Designing a minibinder for an XRE family transcriptional regulator

A lone phenylalanine sits on a strand in the binding site of this target, an XRE family transcriptional regulator or possibly one domain of it. The binder is a 65-residue miniprotein. All structures and binding effects here come from computation and may be mistaken.

Target sequence: MPYAFEGGICTDPVEGAIEITEAQYSEALAAIDDGKAVTIAGGFGIVTPIPPEEGGSANTDALTMPITRRQLRLTLVRNGIALASVETAIAAMPDGLAKEEAQIEWADASTFSRNHPTLLLIAAALGLTEAQVDAMWREAVTA

Starting binder: SSKFSLLEIILAAYVYFYKNPNKKSFKLGDSEYTFSPEKIEFMRKFFPYLPDELIEEAKKILKNN

This is the structural model for those sequences.
């Protein structure tokens, strides 16, 4: 029994994945071979990825604005990302100054820039694309 | 639910797709995971910035499964 998650498909259940039919699984495999992406926003779907240049309007106004710690946490939760998952990613870092700084920034920073090192690490650890982070940032600046 | 968390699966994918150009899927035990090309491209781009501890955990997951 196959499943879909944002950006992919799998053969076993995973937290956050939805159950799909065998026909949908085959459809997703063919679409991936054709360079397309899997989405589960609003149910199972296939989308053409947004090129970096097409995301340019997303990069100018909202992406230059810092967000507050409150806005960051609200947006993560609203997008189904548990705050504990973020804490786990930071806790898995090698012991040392970088880990301690990430823990401090996550807990205590008043604001975050779009390119904040701690956020880049979290996005990488959670497998988020640049387009996904940009979309979440647009949401966060108005939260 | 799964033997692995979503985070563990994503970390394993980072290592696997960095080591295996032109692949789009990998297995952990009997479970198969297939990723969209744009996520794989992002993973390859960001792989050099992952902390060594995360990479080593992902390698253990792949080796033992």
């Amino acid at each position: 029994m196959p499943y879909a998650f944002e950006g992919g498909i799998c053969t076993d259940p995973v937290e956050g994945a939805i159950e799909i039919t065998e026909a949908q699984y085959s459809e997703a495999l063919a679409a991936i071979d054709d360079g397309k992406a899997v989405t589960i926003a609003g149910g199972f779907g296939i989308v053409t990825p947004i090129p970096p240049e097409e995301g340019g309007s997303a990069n100018t106004d909202a992406l230059t604005m810092p967000i507050t710690r409150r806005q960051l946490r609200l947006t993560l939760v609203r997008n189904g990302i548990a705050l504990a998952s973020v804490e786990t990613a930071i806790a898995a870092m090698p012991d040392g100054l970088a880990k301690e700084e990430a823990q401090i920034e996550w807990a205590d920073a008043s604001t975050f820039s779009r390119n904040h090192p701690t956020l880049l690490l979290i996005a990488a650890a959670l497998g988020l694309t640049e387009a996904q982070v940009d979309a979440m940032w647009r949401e966060a600046v108005t939260a | 639910s799964s033997k692995f968390s979503l985070l563990e699966i994503i970390l394993a994918a980072y290592v696997y797709f960095y080591k295996n150009p032109n692949k789009k899927s990998f297995k952990l035990g009997d479970s198969e995971y297939t990723f969209s090309p744009e996520k794989i491209e992002f993973m390859r781009k960001f792989f050099p910035y992952l902390p060594d501890e995360l990479i080593e955990e992902a390698k253990k997951i792949l080796k033992n499964n």

At the start, the binder's second strand and the loop after it pair with the target backbone at Gly7, Ile9 and Thr11. Its first helix touches target Val14, and its second reaches target Leu120 and Ala124. Each mutant is compared with the parent, the best design so far, and every substitution is in the binder.

Mutant 1. What follows from combining S36Y, E38N, P51W and E53I? Ser36 hydrogen-bonds to the backbone of target Gly7 and Val38, Glu38 rests on target Pro49, and Pro51 and Glu53 have no lasting contact. Prediction: The set is expected to be severely damaging, and no reliable complex emerges. Tyrosine may be too large for the serine's niche, though any of the substitutions could contribute.

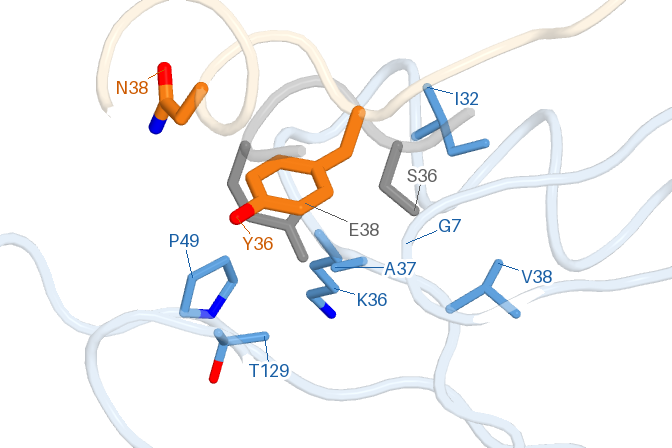
S36Y and E38N near target Gly7, Val38 and Pro49, with old side chains in gray, new ones in orange and target residues in blue. Dashes in these pictures mark polar contacts in a single prediction; the discussion ignores those that don't recur across predictions.

Mutant 2. How does I10A affect the first helix? Ile10 only grazes target Ala124. Prediction: The substitution is predicted to be tolerated, with no gain, so the parent stays. Ala10 settles against target Ala124, and binder Leu6 reaches target Ala125. Closer packing may make up for the smaller side chain.

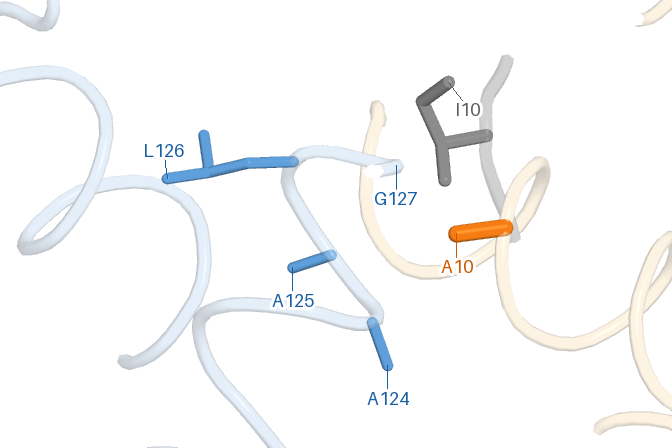
I10A beside target Ala124 and Ala125.

Mutant 3. What do Y14L, F35L, K39E and E53Q do together? Tyr14 brushes target Gly127, Phe35 lies on target Phe5, Lys39 hydrogen-bonds to the backbone of target Glu6, and Glu53 holds no steady contact. Prediction: They are predicted to weaken binding greatly, leaving the binder without a dependable placement. Losing the aromatic pairing or putting an acid near target Glu6 could be responsible, but neither is tested alone.

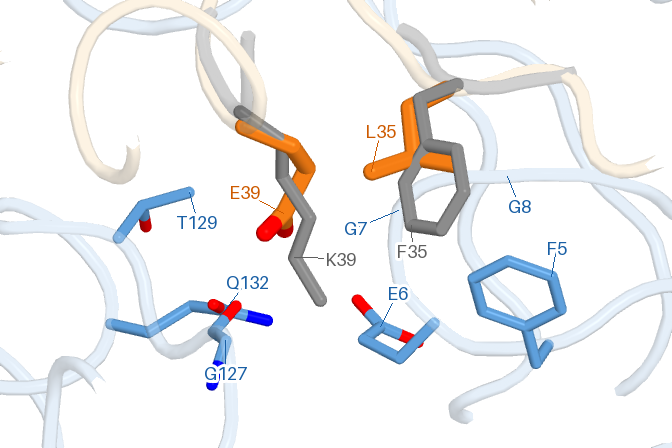
K39E and F35L near target Phe5, Glu6 and Gly7.

Mutant 4. What happens with E53I by itself? Glu53, in the third helix, has no regular partner on the target. Prediction: Computed binding is essentially unchanged, and the substitution is not kept. Ile53 picks up target Ala92 to no evident benefit. This suggests that the trouble in mutant 1 involves its other substitutions.

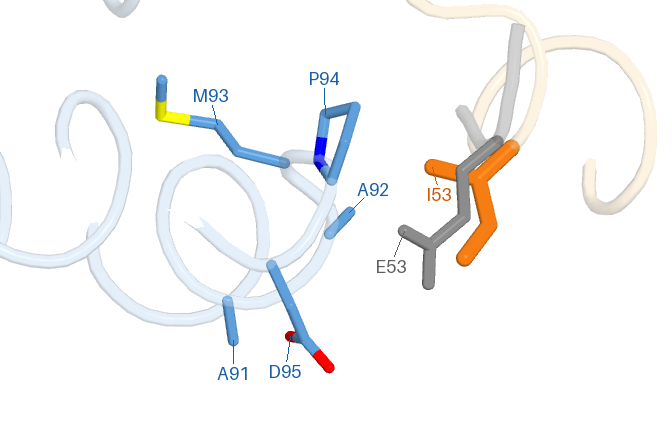
E53I near target Ala92 and Met93.

Mutant 5. How does the binder respond to F35Y with P51D? Phe35 packs against target Phe5, while Pro51 sits in a loop with no persistent contact. Prediction: This mutant is expected to be a much weaker binder. Tyr35 still meets target Phe5 and Asp51 skims target Ala98, but binder Leu6 loses target Val14. The added hydroxyl may fit poorly, or the loop may need proline's rigidity.

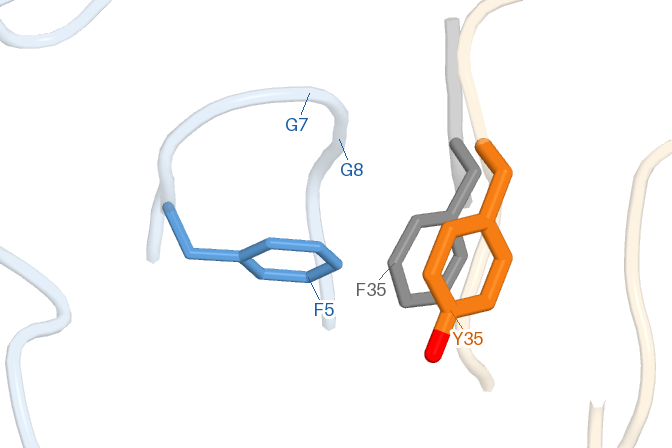
F35Y beside target Phe5, Gly7 and Gly8.

Mutant 6. What is the effect of S36G and E38Q? Ser36 bonds to target Gly7 and Val38 and touches target Ala37, while Glu38 leans on target Pro49. Prediction: The pair is predicted to be tolerated but no better, and the parent stands. Gly36 keeps only the backbone bond to target Gly7, and Gln38 touches target Pro49 and Thr129. The backbone at position 36 may matter more than the serine hydroxyl.

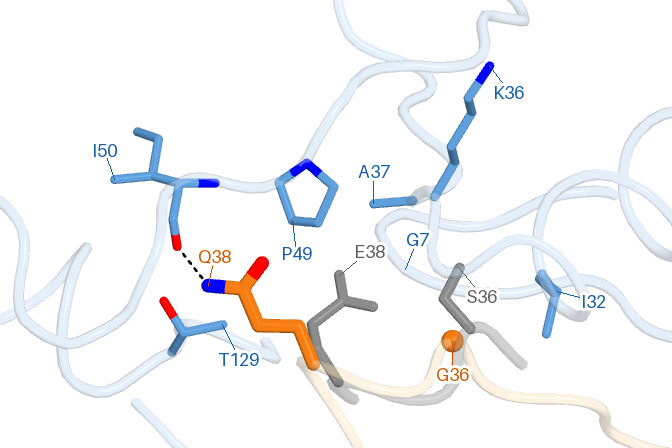
S36G and E38Q near target Gly7, Ala37, Pro49 and Thr129.

Mutant 7. What does T34I do in the paired strand? Thr34 shares backbone hydrogen bonding with target Ile9 and packs on target Ile9 and Leu29. Prediction: The substitution is predicted to strengthen binding, and this mutant becomes the parent. Ile34 keeps the same partners, and probably suits their nonpolar side chains better while retaining the branched shape that strands favor. Binder Ser2 and Tyr33 now hydrogen-bond to target Asp12, whereas Ser31 loses that bond and Glu32 loses its bonds to target Thr11.

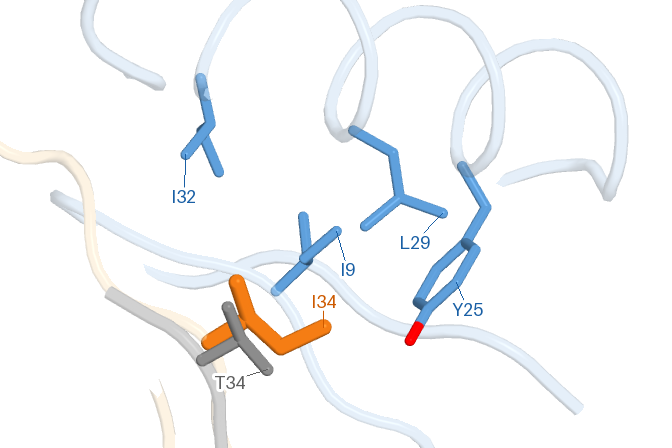
T34I among target Ile9, Tyr25, Leu29 and Ile32.

Mutant 8. What comes of pairing I34L with F35Y? Ile34 covers target Ile9 and Leu29, and Phe35 contacts target Phe5. Prediction: A large loss of binding is predicted, with no convincing arrangement of the complex. F35Y also appears in mutant 5, which casts suspicion on the hydroxyl. However, leucine favors strands less than isoleucine does and could share the blame.

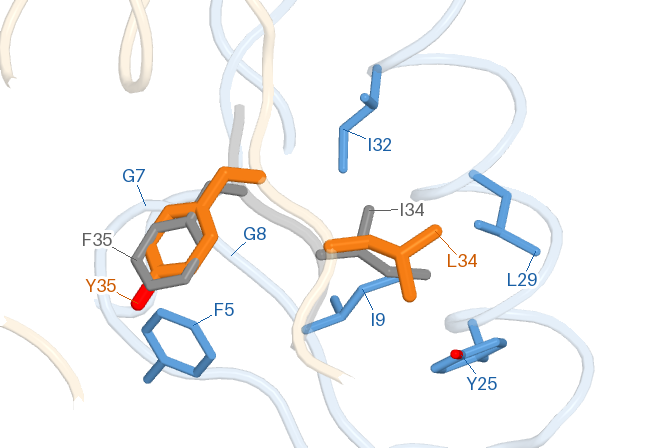
I34L and F35Y near target Phe5, Ile9 and Leu29.

Mutant 9. How does L54N play out in the third helix? Leu54 makes no sustained contact with the target. Prediction: The change is predicted to be neutral and is not adopted. Asn54 also finds no partner, although the binder shifts on the target. In this parent, the position seems to contribute little.

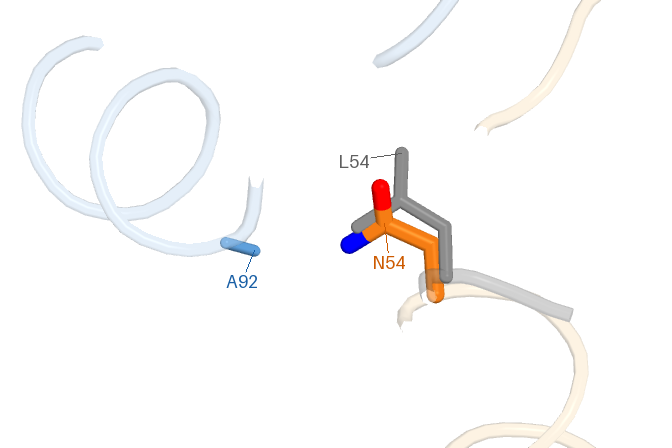
L54N with target Ala92.

Mutant 10. What results from F4W, L7S, E32M and P37Q? Phe4 brushes target Asp12 and Val14, Leu7 lacks a steady contact, Glu32 skims target Ile9 through Thr11, and Pro37 packs on target Ile32 and Gly35. Prediction: The combination is expected to weaken binding. Trp4 and Met32 remain marginal, Ser7 meets target Phe112 and bonds to the backbone of target Ser113, and Gln37 bonds to that of target Ile32. The new hydrogen bonds apparently do not offset the costs, whose source is unclear.

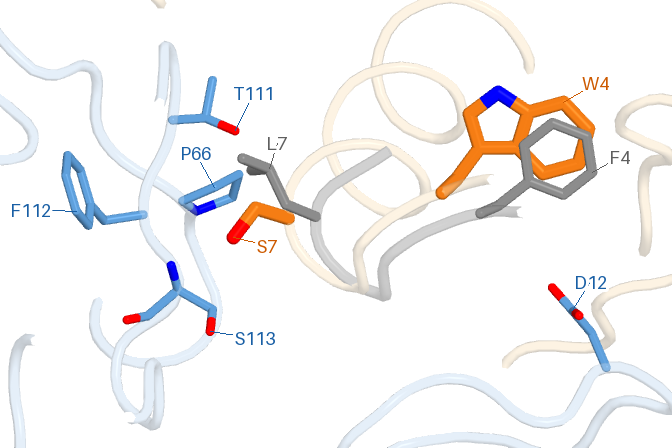
L7S and F4W near target Asp12, Phe112 and Ser113.

Mutant 11. How do L7I, Y33S, F42M and L50R act in combination? Tyr33 packs on target Cys10 and Asp12 and hydrogen-bonds to the latter. Leu7, Phe42 and Leu50 have no stable target contacts in this parent. Prediction: The set is predicted to be highly damaging, and no trustworthy docking is found. Serine probably cannot cover what Tyr33 does, and the other substitutions might disturb the binder's own fold.

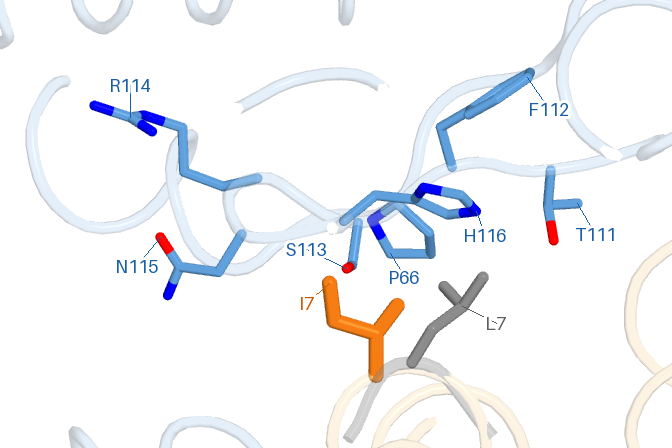
L7I near target Phe112, Ser113 and Arg114.

Mutant 12. What does S2F do near the binder's amino terminus? Ser2 hydrogen-bonds to target Asp12 and touches target Val14. Prediction: Binding is predicted to weaken sharply. Phe2 spreads over target Pro13, Val14 and Glu15 but cannot offer the serine's hydroxyl. Binder Tyr33 also loses target Asp12, although Ser31 regains its bond there. The ring likely disrupts the polar arrangement around this aspartate.

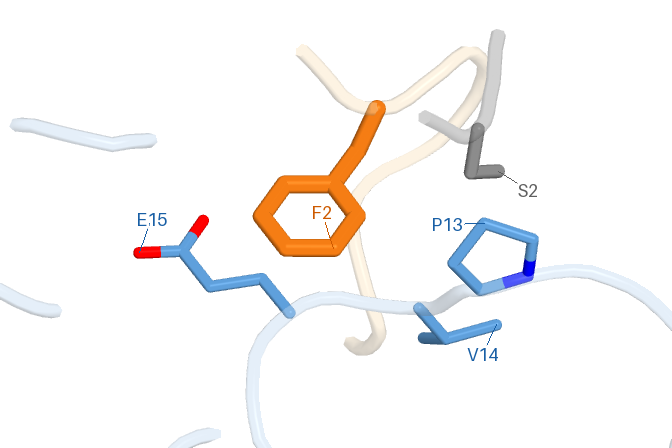
S2F beside target Pro13, Val14 and Glu15.

Mutant 13. What changes with S31N? Ser31 rests against target Asp12 without a hydrogen bond. Prediction: The substitution is predicted to be advantageous and is carried forward. Asn31 stays on target Asp12 and hydrogen-bonds to target Thr11, while binder Glu32 recovers its backbone bonding to that threonine. The longer amide side chain seems to secure this end of the strand pairing.

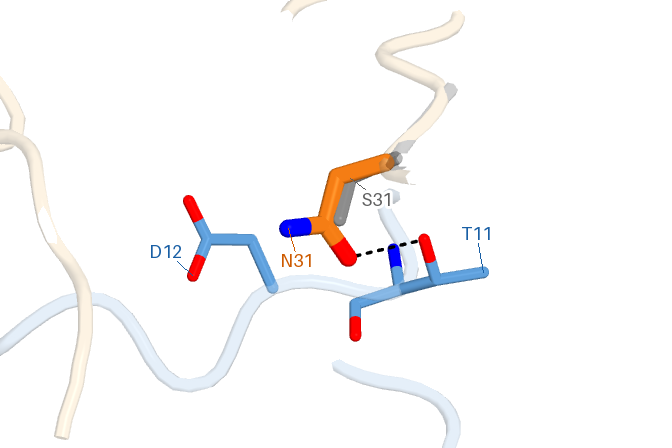
S31N beside target Thr11 and Asp12.

Mutant 14. How does E38M affect the second helix? Glu38 lies against target Pro49. Prediction: The mutant is expected to be a weaker binder. Met38 still touches target Pro49, but the binder moves, and the contacts offer no clear explanation. Since glutamine is accepted in mutant 6, this position may prefer a polar tip.

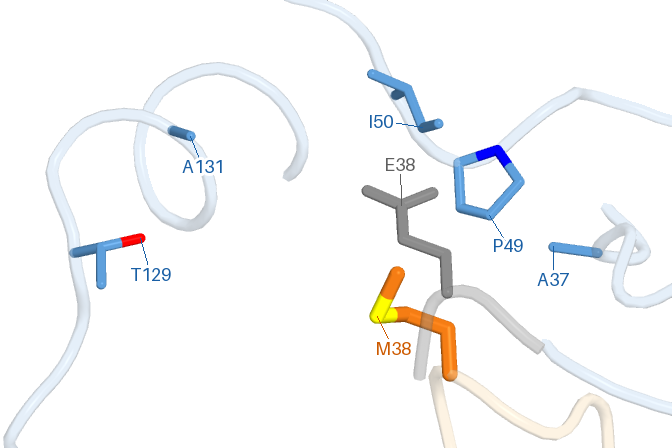
E38M near target Ala37, Pro49 and Thr129.

Mutant 15. What do Y14F, P37K, K39Q and F46Y do as a group? Tyr14 has no firm contact, Pro37 sits on target Ile32 and Gly35, Lys39 grazes target Glu6, Gly7 and Leu128, and Phe46 packs on target Leu120. Prediction: The group is predicted to strengthen binding, and all of it enters the parent. Phe14 reaches target Ala124, while Lys37 makes no lasting contact. Gln39 hydrogen-bonds to the backbone of target Gly127 and Leu128, and Tyr46 to target Arg114 and Glu130. The binder's first helix also gains target Ala92 and Pro94. The new polar anchors may help seat the helices, but no single substitution can be credited.

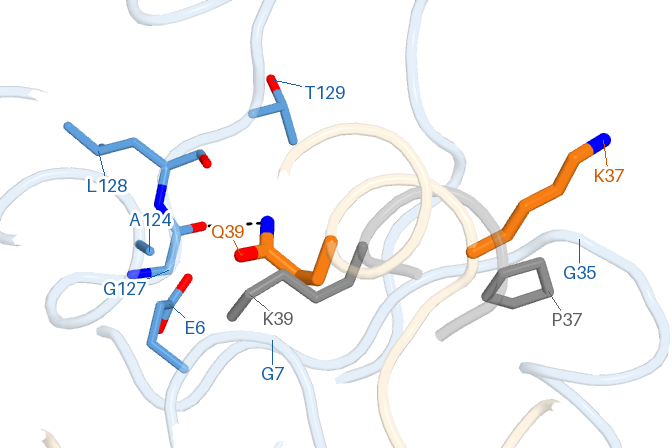
K39Q and P37K near target Gly7, Gly35, Gly127 and Leu128.

Mutant 16. What is the consequence of K45Y? In the current parent, Lys45 forms a salt bridge with target Glu130. Prediction: The swap is predicted to be tolerated, without advantage, so lysine stays. Tyr45 has no steady target contact. The salt bridge may be worth little, as is common when charges are exposed to water.

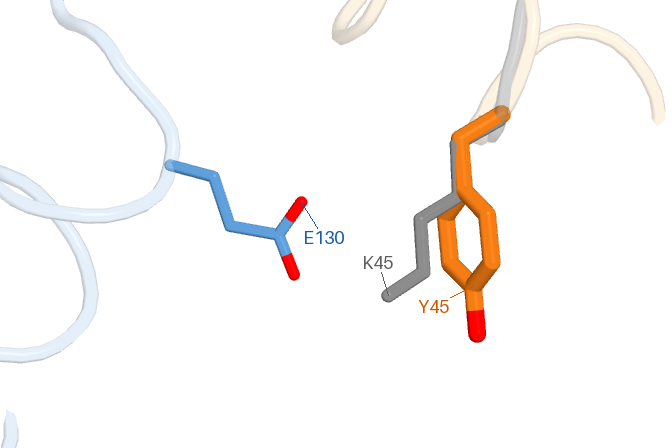
K45Y with target Glu130.

Mutant 17. And what about K45L? It replaces the same lysine paired with target Glu130. Prediction: Modelled binding again holds level, and the parent is retained. Leu45 only grazes target Glu130. Binder Phe42 gains target Ala123, while Tyr46 loses its packing on target Glu130 and Pro51 leaves target Pro117. Both replacements suggest that position 45 needs no charge.

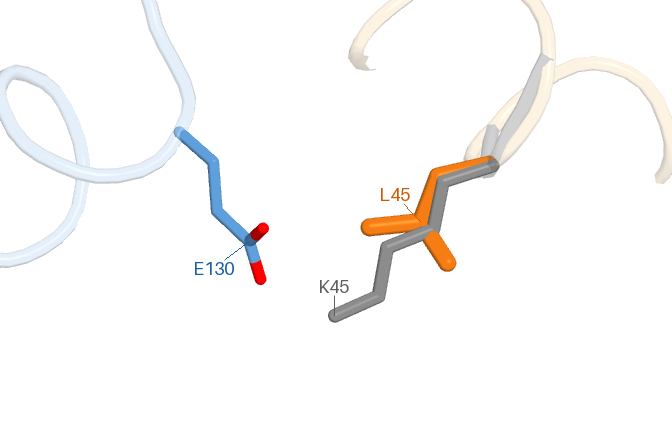
K45L with target Glu130.

Mutant 18. What happens when L7I joins L54M? Leu7 now packs on target Ala92, Met93 and Leu121, and Leu54 on target Met93 and Ala98. Prediction: This mutant is expected to be a stronger binder and replaces the parent. Ile7 adds target Ala89 and Ala125, and Met54 moves onto target Pro117 and Leu121, although binder Glu53 loses its bonds to the target backbone. The pair probably fits this nonpolar surface better. L7I also occurs in mutant 11, with a different parent and companions, so its own share is uncertain.

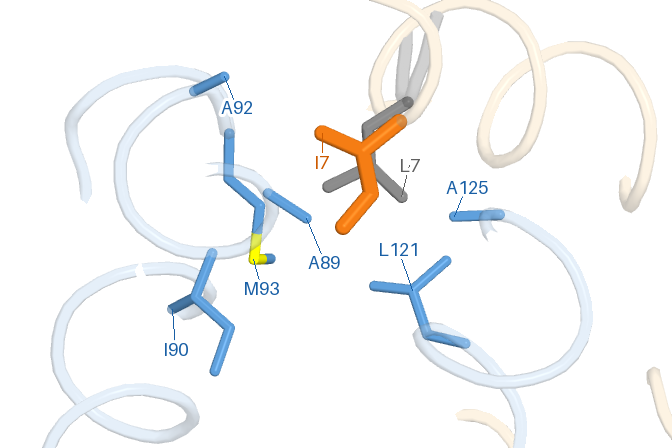
L7I among target Ala89, Ala92, Met93, Leu121 and Ala125.

Mutant 18 is the best design overall, carrying L7I, Y14F, S31N, T34I, P37K, K39Q, F46Y and L54M. It is predicted to bind far more strongly than the starting design, with a confidently modelled interface.

Final binder: SSKFSLIEIILAAFVYFYKNPNKKSFKLGDNEYIFSKEQIEFMRKYFPYLPDEMIEEAKKILKNN

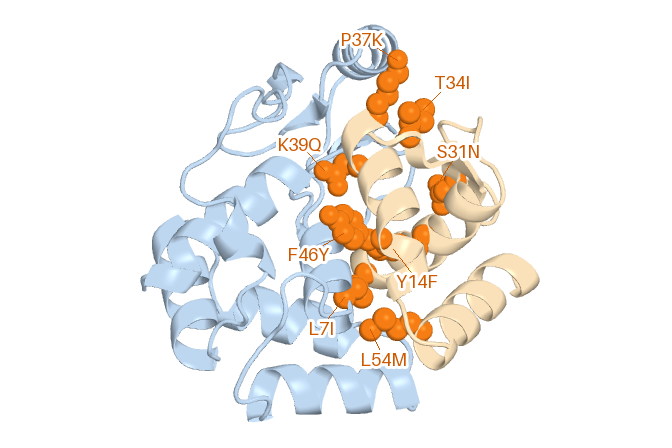
The final complex, with the target in pale blue, the binder in pale orange and side chains that differ from the start as orange spheres.

What does this target want from a binder? The predictions favor a strand paired with its backbone from Gly7 to Thr11. The clearest evidence supports a branched, nonpolar isoleucine at binder position 34, against target Ile9 and Leu29, and asparagine at 31, bonding to target Thr11. Binder Ser2 and Tyr33 supply hydroxyls to target Asp12, and binder Phe35 covers target Phe5.

On the target's helices, the predictions favor nonpolar side chains at binder positions 7, 14 and 54, gathered around target Leu121. They also favor hydrogen bonding from binder Gln39 to the backbone of target Gly127, and from binder Tyr46 to target Arg114 and Glu130. These preferences rest on grouped substitutions and are less certain. Binder positions 10, 45 and 53 appear permissive in the parents tested.

The predictions argue against phenylalanine at binder position 2 and methionine at 38. More tentatively, they discourage replacing binder Tyr33 or Phe35, placing a bulky residue at 36, or putting an acid at 39.